# Side-chain swaps in a nanobody against ribosome-binding factor A

The target is ribosome-binding factor A from a Bacillota bacterium: MKQRALRISTVIKNVVSNLIQNEIRDPRIGFVSVSDVEVSGDLRLAKIYISPMGTDEEKQASMAGLESAKGMIRTAIGQAVKLKYTPEIQLIQDDSIARGSELLDLINKVTAPKEQEEEKE

The starting nanobody, numbered sequentially and not by an antibody scheme: QVQLVESGGGLVQAGGSLTLSCVASGRTSDIKQMGWFRQAPGKEREFVAAIKLSNGNTNYADSVKGRFTISRDDAKNTVYLQMNSLKPEETAVYYCAALADRPVGGVGQQEPYWGQGTQVTVSS

Modelled complex:
Amino acid sequence: MKQRALRISTVIKNVVSNLIQNEIRDPRIGFVSVSDVEVSGDLRLAKIYISPMGTDEEKQASMAGLESAKGMIRTAIGQAVKLKYTPEIQLIQDDSIARGSELLDLINKVTAPKEQEEEKE
Amino acid sequence: QVQLVESGGGLVQAGGSLTLSCVASGRTSDIKQMGWFRQAPGKEREFVAAIKLSNGNTNYADSVKGRFTISRDDAKNTVYLQMNSLKPEETAVYYCAALADRPVGGVGQQEPYWGQGTQVTVSS
Repeated sequence: MKQRALRISTVIKNVVSNLIQNEIRDPRIGFVSVSDVEVSGDLRLAKIYISPMGTDEEKQASMAGLESAKGMIRTAIGQAVKLKYTPEIQLIQDDSIARGSELLDLINKVTAPKEQEEEKE
Repeated sequence: QVQLVESGGGLVQAGGSLTLSCVASGRTSDIKQMGWFRQAPGKEREFVAAIKLSNGNTNYADSVKGRFTISRDDAKNTVYLQMNSLKPEETAVYYCAALADRPVGGVGQQEPYWGQGTQVTVSS
């Protein structure tokens, strides 16, 4: 049961990432990636986490473009997974990847032990 | 595991042109999309242009359409931004960005990588 939901989430992640890269042409969608997919235990809901980049306005435009493509996304999912019912989808904005990268950069600057002392130049 | 290095920035008068370059190294076969962002002092980093490497599709911010062109040279792992008819308000640090597949455990999941930026200054 848990294993089946995980397998389906991996398939959905691939399908949605390919669709964004190759098929969806809405000009509102800028730089976005799929950060994660969670499928409910009953396989009726898939939460698709999207990491858009840019200003807050640009992020909102990307999410709106993806919302407009929700039917296309659900159809592609239904063709890829062999379930009695195609899961409903929920697109969720997720900034956790960008946030984690910023935190690691900050940590490195604060805790950088070896100064580069310009061993050269 | 992807490094991006920008070049081509500098000082130019309004109405002038510049070409920026971004060279990718490391796991370049994992890169699916490259693009340019810019950040002026006190402002958010904003989207400028992108190109999808699988099919060459391009996308531009409305403020630069018709004046900027993104292109690529796959043999050199390089993308270019040709900037024409530059305006003083386009003064900013320009950053190259890439989305690349995660190397382990993340088929279909992509991570962002950034260059260190190149300064473009457009004088009036």

All structures and binding changes here are computed, not measured, and reflect how a structure prediction model rates each variant's interface.

## Q110F

With Q110F in CDR3, predicted binding is far weaker than for the starting design, which is the current lead. The glutamine only grazes target Q21, V32, S33 and V34, yet with phenylalanine the nanobody cannot be placed reliably. The site may be too cramped for a ring.

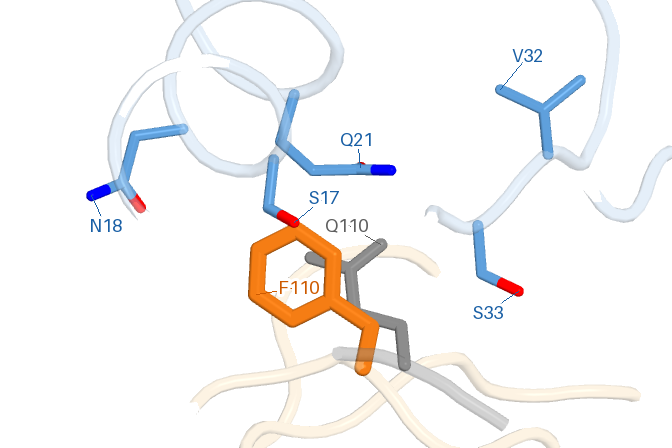
Q110F near target S17, Q21, V32 and S33, with the old side chain gray, the new one orange and target residues blue. Here and below, any dashes link polar atoms that lie close in one sampled model; the discussion ignores those that don't recur across predictions.

## N57A

The CDR2 swap N57A has a negative predicted effect. Asparagine hydrogen-bonds to target R25, whereas the short alanine hardly reaches it. A new contact between binder F47 and target E58 apparently fails to compensate.

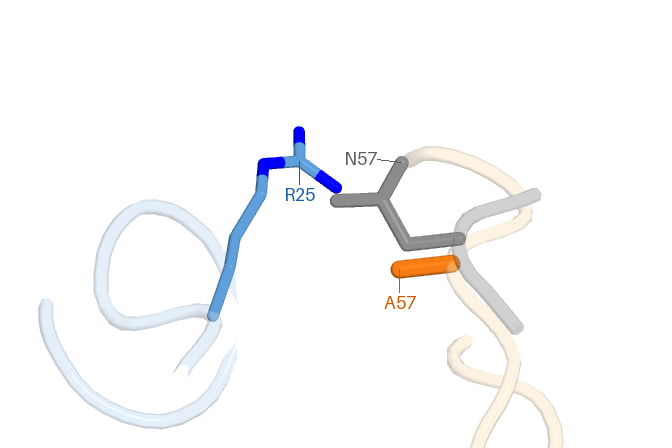
N57A beside target R25.

## L99F

The CDR3 mutant L99F is predicted to bind more weakly. Leucine rests against target F31 and M53. Phenylalanine keeps both and adds target V32 and S33, while binder F47 gains contact with F31. The contacts do not explain the loss, but they show that touching more residues need not help.

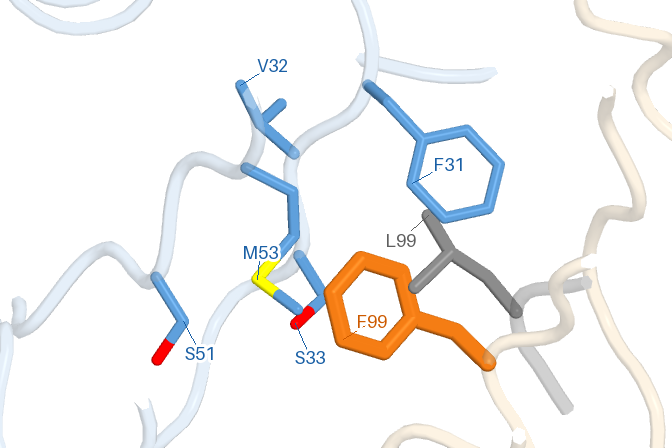
L99F among target F31, V32, S33 and M53.

## G108V+Q109N

Together, G108V+Q109N in CDR3 leave predicted binding about the same, and the lead stands. Position 108 keeps its backbone hydrogen bond to target N14 and now packs there, but loses the bond to S17. At 109, packing against target K13 and a bond to the S35 backbone give way to a hydrogen bond with K13. Binder V107 also gains target T10 and K13, so gains and losses may cancel.

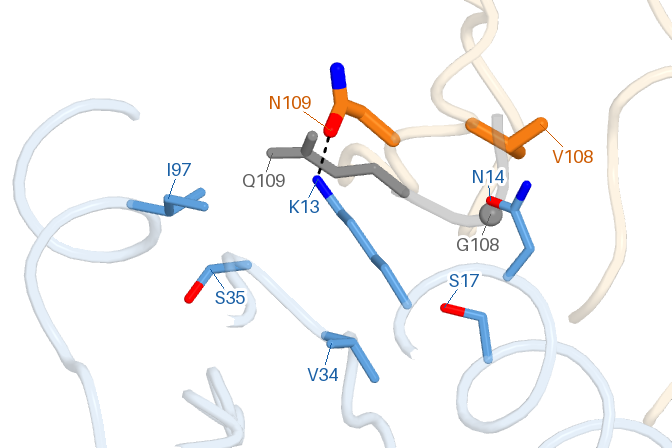
G108V+Q109N with target K13, N14, S17 and S35.

## L99F+Q110V

For L99F+Q110V, the predicted effect is strongly negative. The lead's L99 lies against target F31 and M53, with Q110 skimming the adjacent strand, but the mutant yields no trustworthy complex. Since L99F alone costs less, the valine probably adds to the damage.

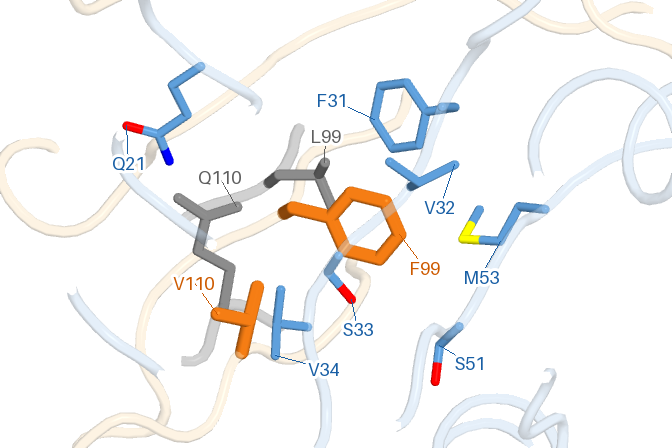
L99F+Q110V near target Q21, F31, S33 and M53.

## L99M

Predicted binding is weaker with L99M. Methionine retains target F31 but trades M53 for S33. Although also hydrophobic, its flexible, unbranched chain may fit this patch less well than leucine does.

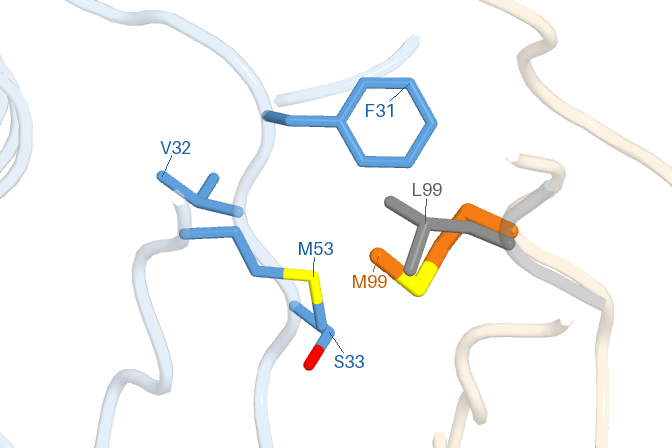
L99M with target F31, V32, S33 and M53.

## L99Q+G108D

The mutant L99Q+G108D is predicted to bind far more weakly, and its placement is uncertain. A polar amide replaces the leucine against target F31 and M53, and an acid replaces the glycine whose backbone bonds to target N14 and S17. Either swap could be responsible.

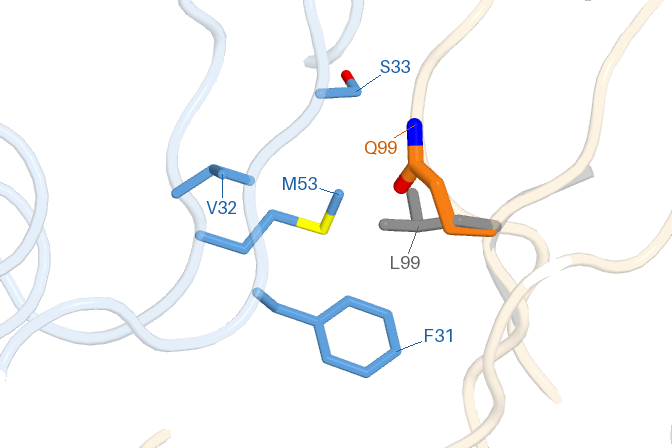
L99Q, overlaid on the lead's pose, near target F31 and M53.

## G35M+A97L

Combining G35M+A97L, in CDR1 and CDR3 respectively, has a large negative predicted effect. Both original residues are small and lie by target F31, which the glycine brushes and the alanine presses against. Larger side chains may crowd that ring, but no dependable complex emerges to confirm this or separate the swaps.

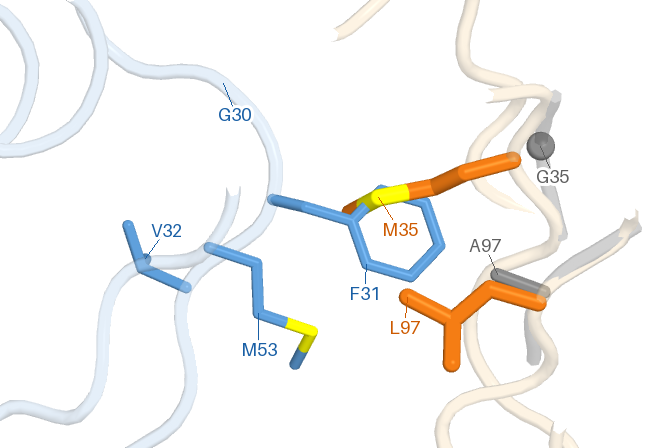
G35M+A97L, overlaid on the lead's pose, around target G30, F31, V32 and M53.

## Q110K

Q110K makes predicted binding much weaker. Glutamine's light contacts with target Q21 and the V32 to V34 strand give way to an uncertain docking. Lysine is flexible and charged, so ring bulk cannot be the whole story here. The site may need glutamine's particular size and neutral amide.

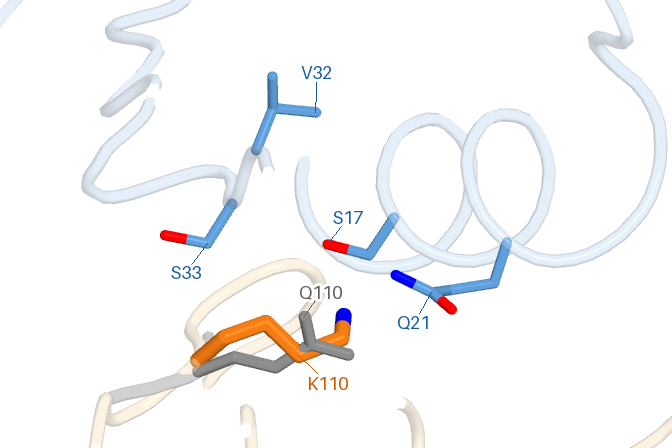
Q110K, overlaid on the lead's pose, near target S17, Q21, V32 and S33.

## L99I+Q110W

Predicted binding is far weaker for L99I+Q110W. Isoleucine shifts the branch point of the side chain facing target F31 and M53, while tryptophan adds bulk beside the target strand. No reliable new contacts can be read. The result echoes Q110F, although neither swap is isolated.

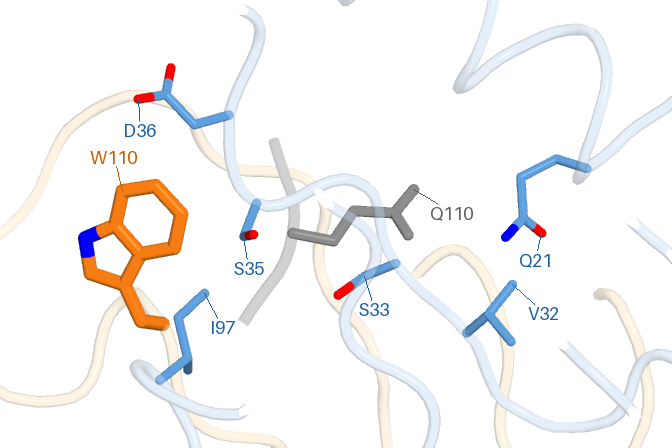
Q110W, overlaid on the lead's pose, near target Q21, V32, S33 and S35.

## L99Q+G108E

The pair L99Q+G108E is predicted to bind much more weakly, with no well-defined docking. Lengthening the acid at 108, where glycine bonds to target N14 and S17, brings no rescue. Lost hydrophobic contact with target F31 and M53 could explain both L99Q mutants, but both also add a negative charge.

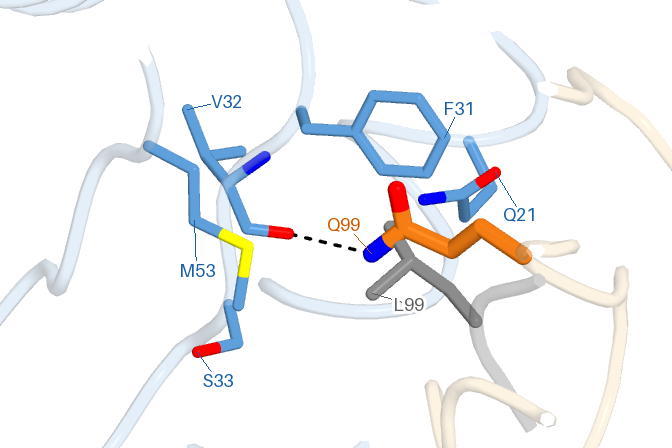
L99Q with target Q21, F31, S33 and M53.

## N55R

In CDR2, N55R has a strongly negative predicted effect. Asparagine makes marginal contact with target Q21 and N22, and arginine grazes only N22. So small a change in contacts does not account for so large a loss.

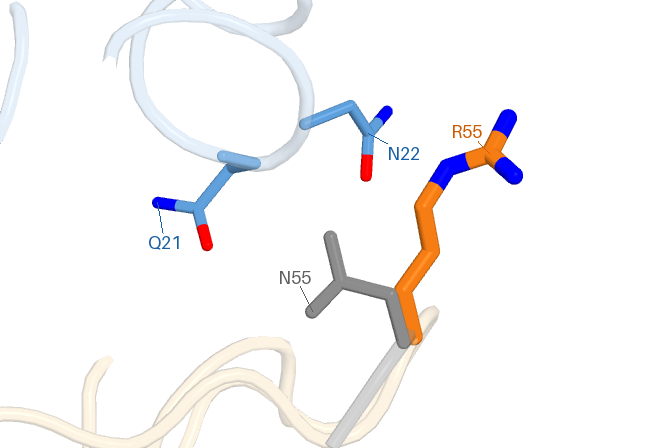
N55R beside target Q21 and N22.

## N57Y

The mutant N57Y is predicted to bind more tightly and becomes the current lead. The hydrogen bond to target R25 is replaced by packing against the same residue. An aromatic ring offers a broad surface to arginine's long chain and flat guanidinium group. Taken with N57A, this suggests that substantial contact with R25 matters more than the hydrogen bond itself.

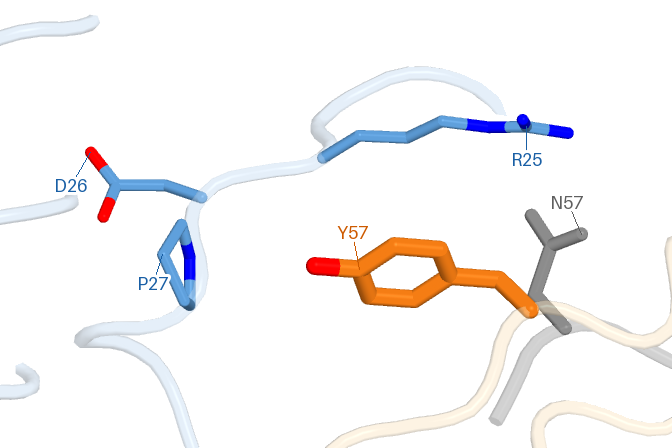
N57Y with target R25, D26 and P27.

## K52R+G108V

Adding K52R+G108V to the N57Y lead gives stronger predicted binding, and both swaps are carried forward. In CDR2, arginine does what lysine did, bonding to the backbone of target I20 and I24 and lying against Q21. Position 108 gives up its backbone bond to target S17 and only brushes K13 and N14.

Binder V107 gains packing against target T10 and K13, as it did in G108V+Q109N, which hints that valine repositions the loop. Meanwhile, binder N59 loses its contacts with target P27, and binder Q110 loses a hydrogen bond to target Q21. Neither swap can take sole credit for the net gain.

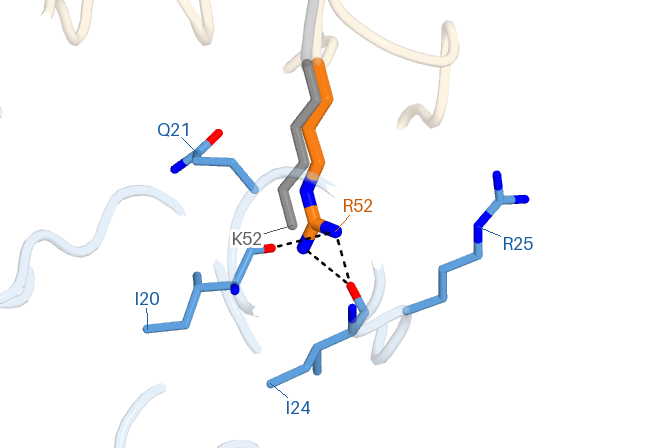
K52R with target I20, Q21, I24 and R25.

## M34V+P112V

On this lead, the predicted effect of M34V+P112V is positive, and both swaps are kept. Position 34 in CDR1 scarcely meets target F31 before or after. In CDR3, proline contacts target M53, while valine reaches F31 and I97 as well. This wider hydrophobic contact is a plausible cause, though the swaps are not tested separately.

Elsewhere, binder E44 and Q110 gain hydrogen bonds to the backbone of target D56 and V34, respectively. Target F31 gains binder F47 but loses A50 and A97, and binder V107 leaves target K13.

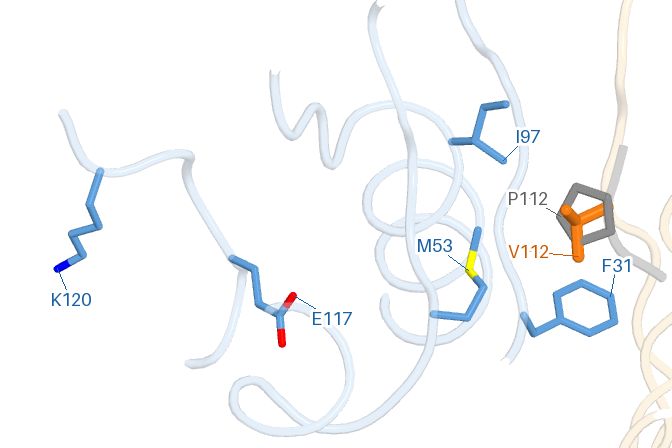
P112V with target F31, M53 and I97.

## M34V+K52R+N57Y+G108V+P112V

The best design overall carries these five swaps. Its interface is modelled with confidence, and its predicted binding is far stronger than that of the starting nanobody.

Its sequence is: QVQLVESGGGLVQAGGSLTLSCVASGRTSDIKQVGWFRQAPGKEREFVAAIRLSNGYTNYADSVKGRFTISRDDAKNTVYLQMNSLKPEETAVYYCAALADRPVGGVVQQEVYWGQGTQVTVSS

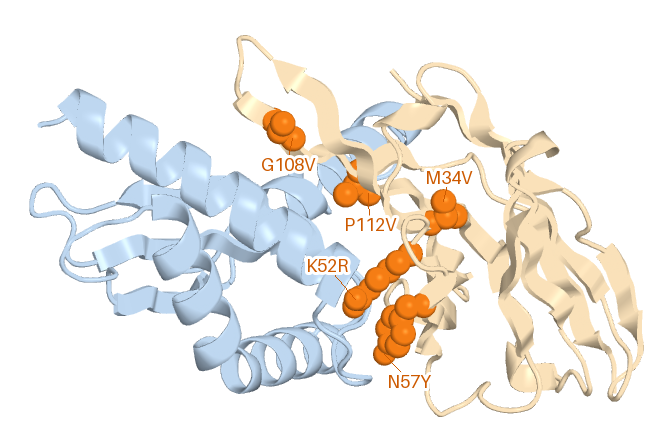
The final complex, with the target pale blue, the binder pale orange and the side chains that differ from the start as orange spheres.

## What the target wants from a binder

The predictions favor a well-fitted hydrophobic surface over target F31 and M53, supplied by framework F37 and F47 and by CDR3 L99 and V112. Leucine at 99 outperforms phenylalanine and methionine, and valine at 112 is favored in company with V34.

In CDR2, they favor tyrosine at 57 against target R25 and a long hydrogen-bond donor at 52 that reaches the backbone of target I20 and I24. The small polar S54 and N55 bond to target N22. In CDR3, positions 107 to 109 meet the target helix at T10 and K13, with valine at 108 favored alongside R52. Binder Q110 is best kept, since every mutant replacing it fares far worse despite its faint initial contacts.

The predictions argue against alanine at 57, arginine at 55, enlarging 35 and 97 together, and pairing glutamine at 99 with an acid at 108.